The starting design is a nanobody for which no reliable placement emerges on its target, general stress protein 26 from Cohnella. The structures and outcomes described here all come from computation, and none has been checked by experiment.

Target: MSDLEKKLTETIGKYKFGAFATVHDGQPSLRYMRVFNDGLTILLATHRDTHKVDELKANPKASLLLGLEGRIWPGEIVEVQGEVAISTDEELKSEVWKGYFEKWLDGPQDPDYVILKLAPTLILYTEKDGEQQTWRPS

Starting design: EVQLVESGGGLVQPGGSLRLSCAASGFTFRSYFMSWVRQAPGKGLEWIGMITEKSRARYNPSLQSLVTISRDNSKNTLYLQMNSLRAEDTATYYCARLNNDDPTTDYWGQGTTVTVSS

Predicted starting complex, target first:
């Protein structure tokens, strides 16, 4: 793992929430989502019966924006572009599960509980000092 | 700003039926799970049920035979149909927005009061 990949993994892991974008017939749709990661792979927990899941089945391209708020000097910004695979892997679902998900899911074994695995094709990283770095898969 | 405004409450006789409405604004209604909750006088909040973005509903098992939740995304409106009402269904009824990915940010309406009395 390169030094850049190690830094990105650590930086992404700092954030709990991000703006996640999907596409339907050329129209982007955004929502805030709880974010987890395994290395550079982004993990997002969701309910199967959502429009975002239907959109991703039709078009797996997605983006995620992570970063600090709208102050003039906001700190780090990470933009992830990539493709989403929808996972029902039992071990992954159990690992990501949080107790507050019980508001709409019947536990980590619920068949409506799915994980969105965003595999990055491009990561744009803006450091706190404003320097930018780009990562692409080799 | 998010606004949820319930309506359709009032006085109804035992055995009657009532349909409550919740008008939503300030957010993309079709992209959120929604729920109904009630509070009887002197009691805590009781969850009635929720409805997904694609109109699939889940209910409190004790109320499942008495209530139906539906939504009309073209009108940004959530509905609660209640049947065979009894005095114990007297309560203030609230609609709420659920974030299906972060439930720590719930929004609530002001409520509409239903009184079941002869």
């Amino acid at each position: 793992m390169s030094d850049l990949e190690k830094k990105l993994t650590e930086t992404i892991g700092k954030y709990k929430f991000g703006a996640f974008a999907t596409v339907h017939d050329g129209q982007p749709s955004l929502r805030y989502m709880r974010v987890f990661n395994d290395g550079l792979t982004i993990l997002l927990a969701t309910h199967r019966d959502t429009h975002k899941v239907d959109e991703l089945k039709a078009n797996p391209k997605a983006s995620l924006l992570l970063g600090l708020e709208g102050r003039i000097w906001p700190g780090e910004i990470v933009e992830v572009q990539g493709e989403v695979a929808i996972s029902t892997d039992e071990e992954l679902k159990s690992e990501v599960w949080k107790g507050y998900f019980e508001k709409w899911l019947d536990g980590p074994q619920d068949p409506d509980y799915v994980i969105l695995k965003l595999a990055p094709t491009l990561i744009l990283y803006t450091e706190k000092d404003g320097e930018q770095q780009t990562w692409r898969p080799s | 700003e998010v606004q949820l405004v319930e309506s359709g409450g009032g006085l109804v006789q035992p055995g009657g039926s009532l349909r409550l409405s919740c008008a939503a604004s300030g957010f993309t209604f079709r992209s959120y799970f929604m729920s109904w909750v009630r509070q009887a006088p002197g009691k805590g909040l009781e969850w009635i049920g929720m409805i997904t973005e694609k109109s699939r509903a889940r209910y409190n098992p004790s109320l499942q035979s008495l209530v139906t939740i539906s939504r009309d995304n073209s009108k940004n409106t959530l509905y609660l149909q209640m049947n065979s009402l009894r005095a114990e269904d007297t309560a203030t009824y609230y609609c709420a927005r659920l974030n299906n990915d972060d439930p720590t940010t719930d929004y609530w309406g002001q409520g509409t009061t239903v009184t079941v009395s002869s």

Residues are numbered sequentially along each chain, rather than by an antibody scheme. CDR1, CDR2 and CDR3 are the nanobody's binding loops. Every change is in the binder, and each candidate is built from, and compared with, the best design so far.

Q: What happens with F to S at position 33, in CDR1?

A: With the starting design unplaced, F33 has no known partners. Predicted binding is weaker. Serine replaces an aromatic ring with a small polar group, but there are no dependable contacts to explain the loss.

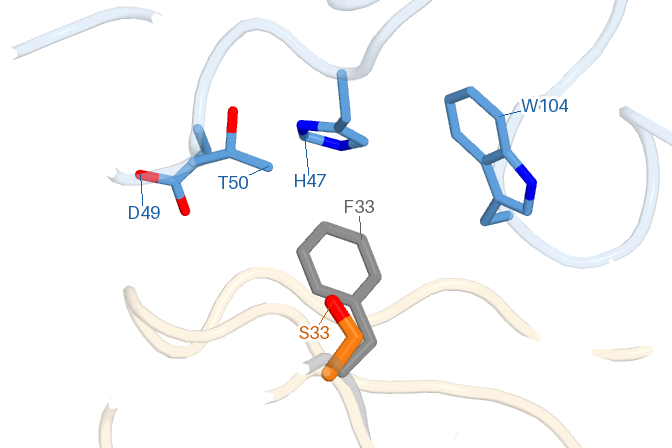
F to S at position 33, with the old side chain gray, the new one orange, and target H47, D49, T50 and W104 blue. These views use one predicted model apiece and draw its polar contacts as dashes; the text follows the consensus of the predictions, so the two can differ.

Q: What about T to N at position 52 and R to L at position 58, in CDR2, plus N to D at position 99, in CDR3?

A: The original residues have no defined contacts. The combination weakens predicted binding. It makes the binder more negative and leaves it unplaced, and no single change can be blamed.

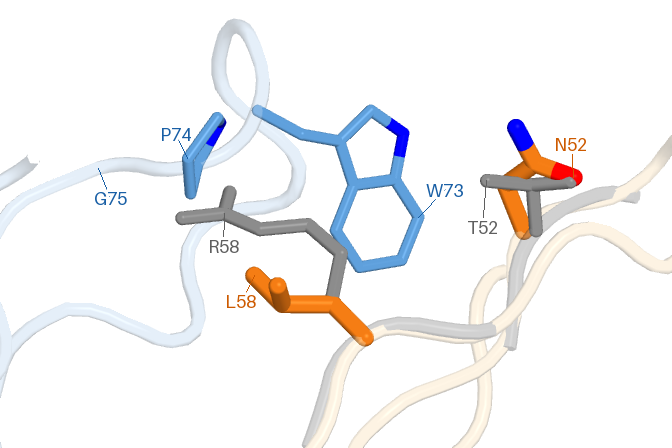
R to L at position 58 and T to N at position 52 near target W73, P74 and G75, with the old binder overlaid on the new pose.

Q: How do T to R at position 52, R to K at position 58 and, in CDR3, D to R at position 102 fare?

A: What the old side chains touch is unknown. Binding is predicted to be weaker. This shift toward positive charge also yields no settled position.

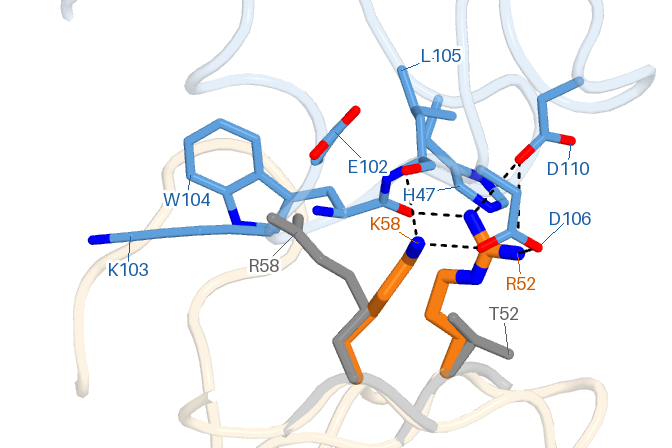
R to K at position 58 and T to R at position 52 near target H47, W104 and D106, with the old binder overlaid on the new pose.

Q: What comes of K to R at position 54, in CDR2, with P to Y at position 103, in CDR3?

A: Neither original residue has an identifiable partner. The pair gives weaker predicted binding. Arginine keeps the charge, while tyrosine adds bulk and removes proline's backbone constraint, but the cause remains unclear.

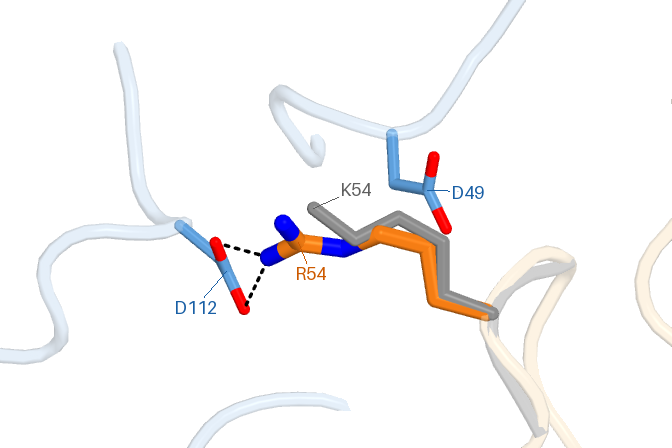
K to R at position 54 near target D49 and D112, with the old binder overlaid on the new pose.

Q: What if F to S at position 33 comes with N to L at position 100, in CDR3?

A: Contacts cannot be assigned to F33 or N100. Predicted binding is again weaker. A hydrophobic leucine does not rescue the serine variant, whose placement stays uncertain.

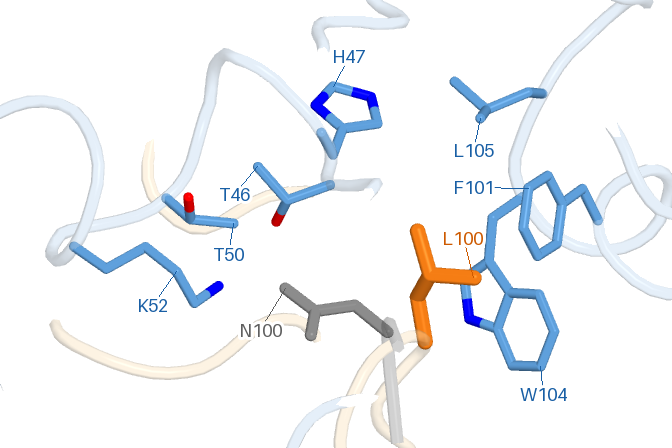
N to L at position 100 among target T46, H47, W104 and L105.

Q: How about F to K at position 33, N to F at position 100 and D to F at position 102?

A: All three positions start without established partners. This candidate is predicted to bind more weakly. Adding rings to CDR3 while removing one from CDR1 produces no trustworthy interface.

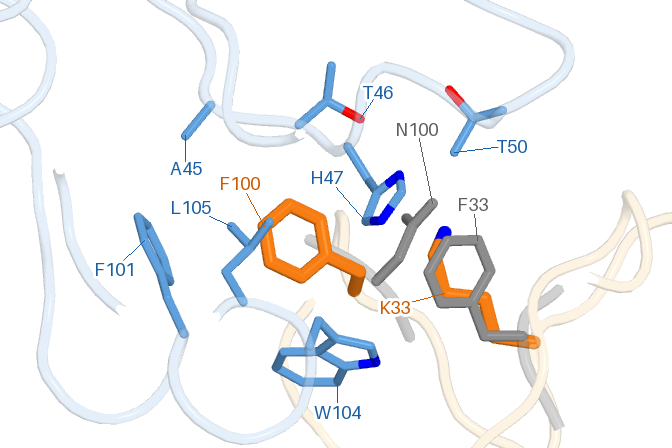
F to K at position 33 and N to F at position 100 beside target T46, H47, T50 and W104.

Q: What follows from F to W at position 33, R to K at position 56, in CDR2, and N to Y at position 100?

A: The old contacts are undetermined. Modelled binding weakens. Position 33 stays aromatic and position 56 positive, but without a firm placement the loss goes unexplained.

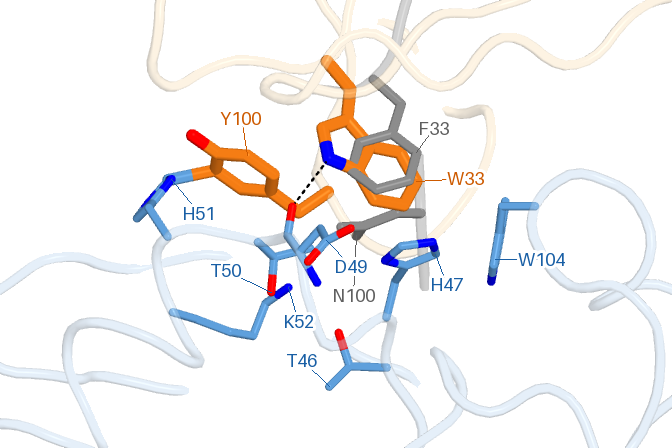
F to W at position 33 and N to Y at position 100 beside target H47, D49, T50 and W104.

Q: What does F to P at position 33 do?

A: The phenylalanine has no assigned contact. With proline, predicted binding is weaker. As with serine, losing the ring may matter, although this variant cannot be placed either.

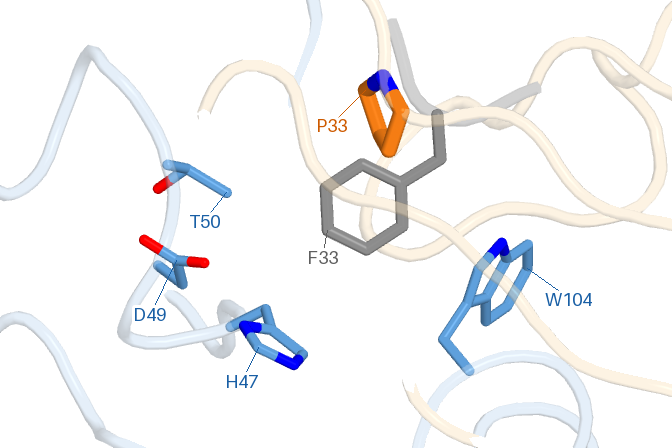
F to P at position 33 near target H47, D49, T50 and W104.

Q: What about T to K at position 52 and E to H at position 53, both in CDR2, with N to W at position 100?

A: None of the outgoing residues has a clear partner. Weaker binding is predicted. The new side chains are bulkier, but the structure is too uncertain to show whether crowding is responsible.

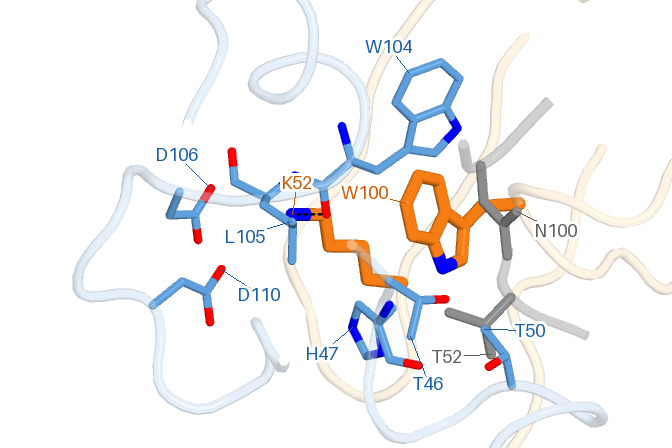
N to W at position 100 and T to K at position 52 near target T46, H47, W104 and D106.

Q: How does T to N at position 52 fare alone?

A: T52 has no defined place on the target. Predicted binding comes out weaker. Asparagine's longer polar side chain may suit this spot less well, though no reliable contacts confirm that.

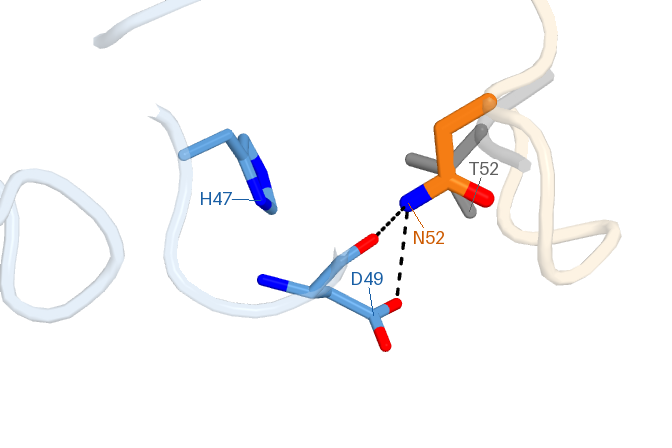
T to N at position 52 beside target H47 and D49.

Q: What happens with K to N at position 54 and, in CDR3, N to G at position 100 and D to F at position 101?

A: The earlier contacts are unknown. Predicted binding is about the same. The binder remains unplaced, and the changes could be individually neutral or could offset one another.

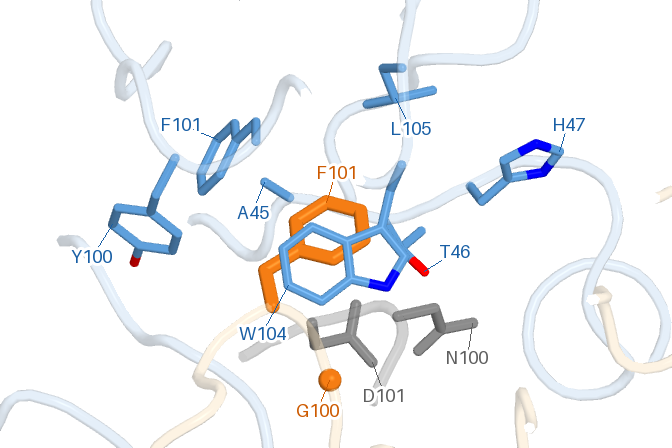
D to F at position 101 and N to G at position 100 near target T46, Y100, F101 and W104.

Q: And K to H at position 54 with D to E at position 101?

A: Neither old residue has established contacts. Predicted binding is essentially unchanged, so the start remains the best design so far. This candidate does take a definite position. Binder H54 rests against target D49 and T50, hydrogen bonding to the D49 backbone and to target D54. Binder E101 lies against target M33 and K52, with a hydrogen bond to T46 and a salt bridge to K52. Plausible contacts alone do not guarantee an improvement.

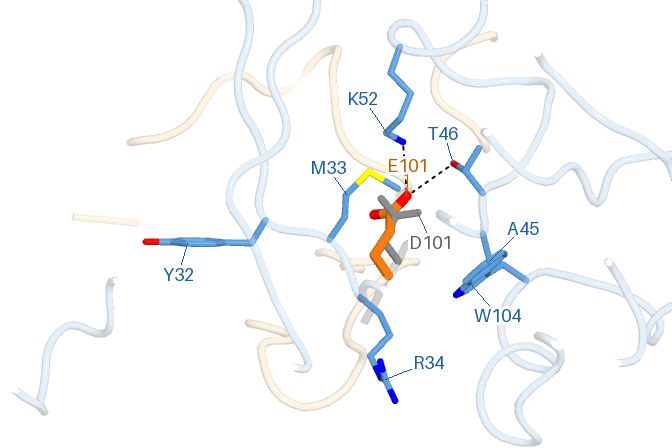
D to E at position 101 near target M33, T46 and K52.

Q: What does T to A at position 52 do?

A: The threonine has no assignable partners. Predicted binding is much stronger, and this becomes the best design so far. The binder now has a clear placement, with A52 against target H47 and D49. With the other loops as they stand, a small side chain may let CDR2 settle close to this surface.

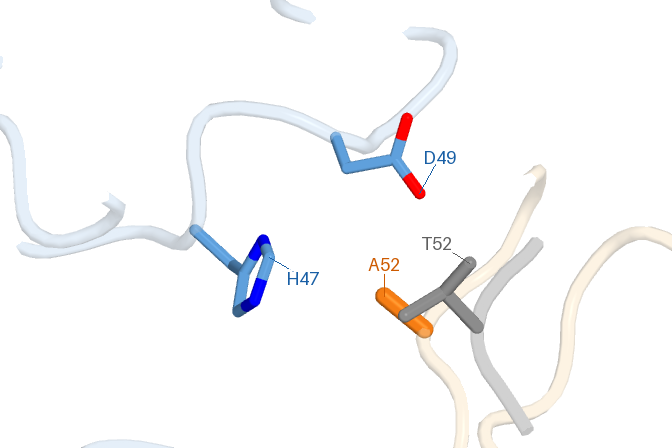
T to A at position 52 beside target H47 and D49.

Q: With A52 in place, what comes of S to G at position 55, in CDR2, R to K at position 58 and N to F at position 100?

A: The binder's S55 backbone hydrogen bonds to target D49. Its R58 hydrogen bonds to the backbones of target E102 and K103, lies against L105 and D106, and forms a salt bridge with D106. Its N100 only grazes target W104.

Predicted binding is much weaker, and the changes are dropped. Yet G55 keeps the backbone bond, K58 keeps the salt bridge, and F100 meets target T46, F101, W104 and L105. Binder D106 gains a salt bridge to target K103, while binder A52 loses target H47. These contacts do not readily explain the loss. Glycine may make CDR2 too flexible, but it is not tested alone.

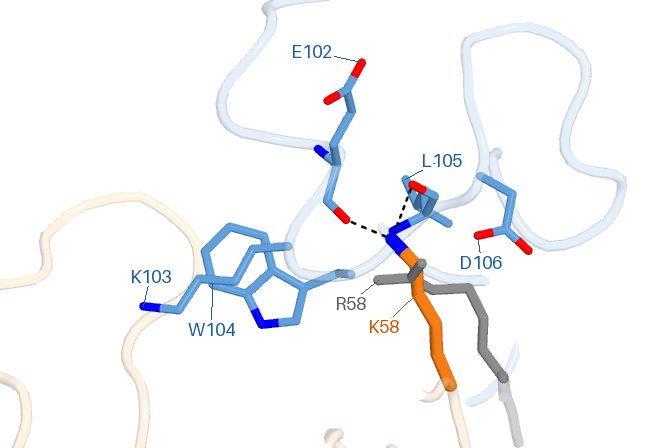
R to K at position 58 beside target E102 through D106.

Q: What about R to N at position 56?

A: Binder R56 lies against target H47 and D49, hydrogen bonds through its backbone to D49, and forms a salt bridge with D112. The change makes predicted binding much weaker and is not kept. The binder loses its defined placement, probably because short, neutral asparagine cannot replace arginine's reach and charge at this acidic patch.

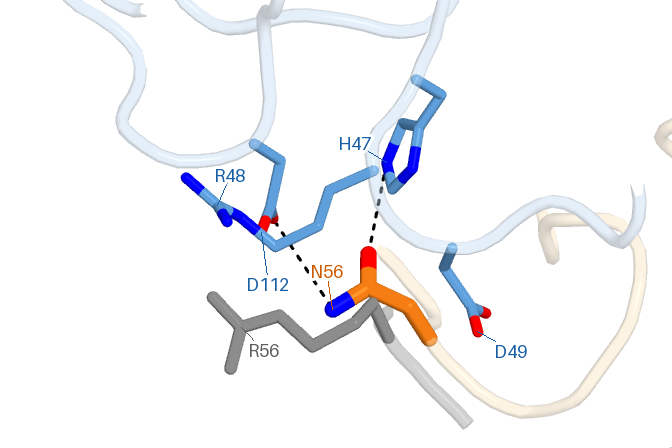
R to N at position 56 near target H47, R48, D49 and D112.

Q: How do R to K at position 58, N to F at position 100 and D to Q at position 102 fare?

A: Binder R58 holds target D106 and the nearby backbone, N100 brushes target W104, and the D102 backbone hydrogen bonds to target K103. Predicted binding is stronger, and all three changes join A52 in the best design so far.

K58 retains the salt bridge, touches target W104 and hydrogen bonds to the backbones of E102 and L105. F100 nestles against target T46, W104 and L105, while Q102 just reaches target Y32. Binder D101 gains a hydrogen bond to target T46 and a salt bridge to K52, and binder P103 meets target F17. Burying the ring may help, but the changes at 58 and 100 also appear in the unsuccessful candidate with G55, so the accompanying change evidently matters.

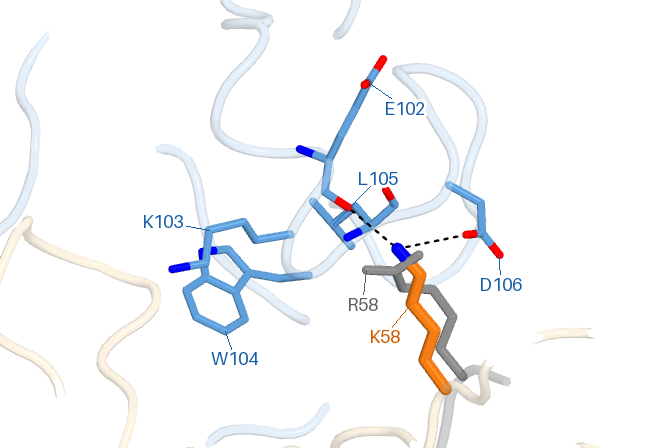
R to K at position 58 with target E102, K103, W104, L105 and D106.

Q: What happens with A to T at position 52 and, in CDR3, T to M at position 105?

A: Binder A52 touches target H47 and D49, while T105 has no consistent partner. Stronger binding is predicted, and both changes are carried forward.

The binder shifts, with T52 hydrogen bonding to target D49 and M105 resting on target W104. Binder S31 replaces R30 as a partner of target H51, binder F33 reaches target D49, and framework W47 meets target K103. The hydrophobic methionine, the threonine hydroxyl or both may contribute. Since threonine is the starting residue, the preference at position 52 may depend on the surrounding interface.

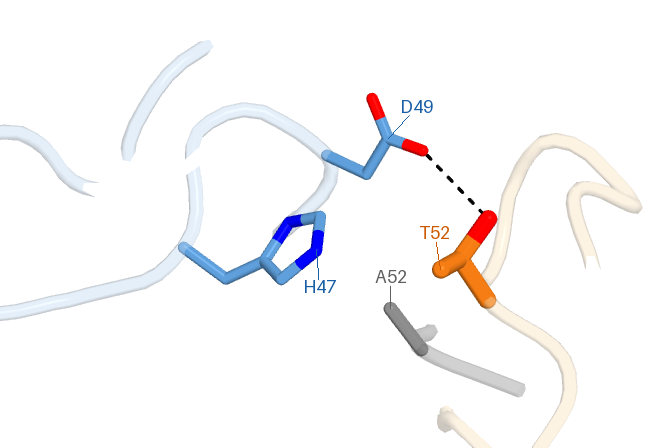
A to T at position 52 beside target H47 and D49.

Q: What about S to G at position 31, in CDR1, F to T at position 33 and F to Y at position 100?

A: The binder's S31 backbone hydrogen bonds to target H51, and its F33 covers target H47, D49 and T50. Its F100 touches target T46, H47, T50, W104 and L105, and bonds through its backbone to T46 and K52. Predicted binding is much weaker, so the changes are discarded. No dependable placement remains. A lost ring, a buried tyrosine hydroxyl or a looser CDR1 could each be responsible.

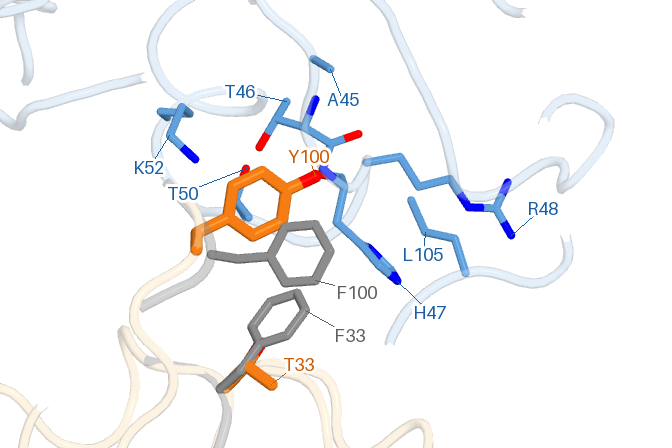
F to Y at position 100 and F to T at position 33 near target T46, H47, T50 and L105, with the variant overlaid on the earlier design's pose.

The best design overall differs from the start by K58, F100, Q102 and M105. Its predicted binding is much stronger, and its interface is modelled with confidence.

Final design: EVQLVESGGGLVQPGGSLRLSCAASGFTFRSYFMSWVRQAPGKGLEWIGMITEKSRAKYNPSLQSLVTISRDNSKNTLYLQMNSLRAEDTATYYCARLNFDQPTMDYWGQGTTVTVSS

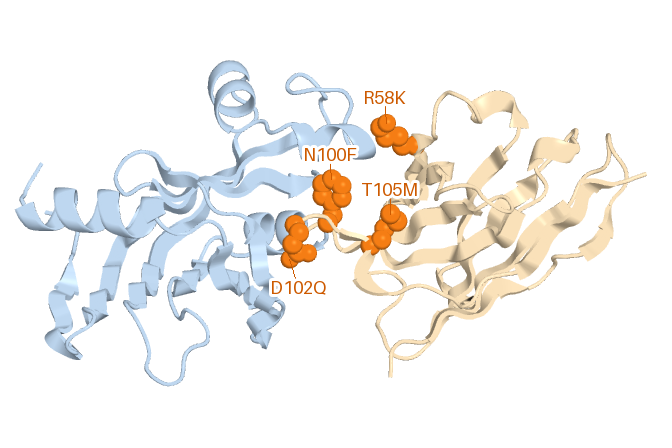
The whole final complex, with the target pale blue, the binder pale orange and side chains that differ from the start as orange spheres.

The predictions favor a binder that surrounds target W104 with hydrophobic side chains, here W47, M50, L98, F100, P103 and M105, and sets the F33 and F100 rings against target H47 and T50. They also favor complementary charges. Binder R56 pairs with target D49 and D112, K54 with target D54, K58 with target D106, and D101 with target K52. Hydrogen bonds link binder S31 and E53 to target H51, and binder Q102 to target Y32 and R34.

Position 52 does best with a compact residue, alanine or threonine depending on context. The predictions argue against asparagine at 52 or 56 and against serine or proline at 33. Glycine at 31 or 55 and tyrosine at 100 also merit caution, though that evidence comes only from combined changes.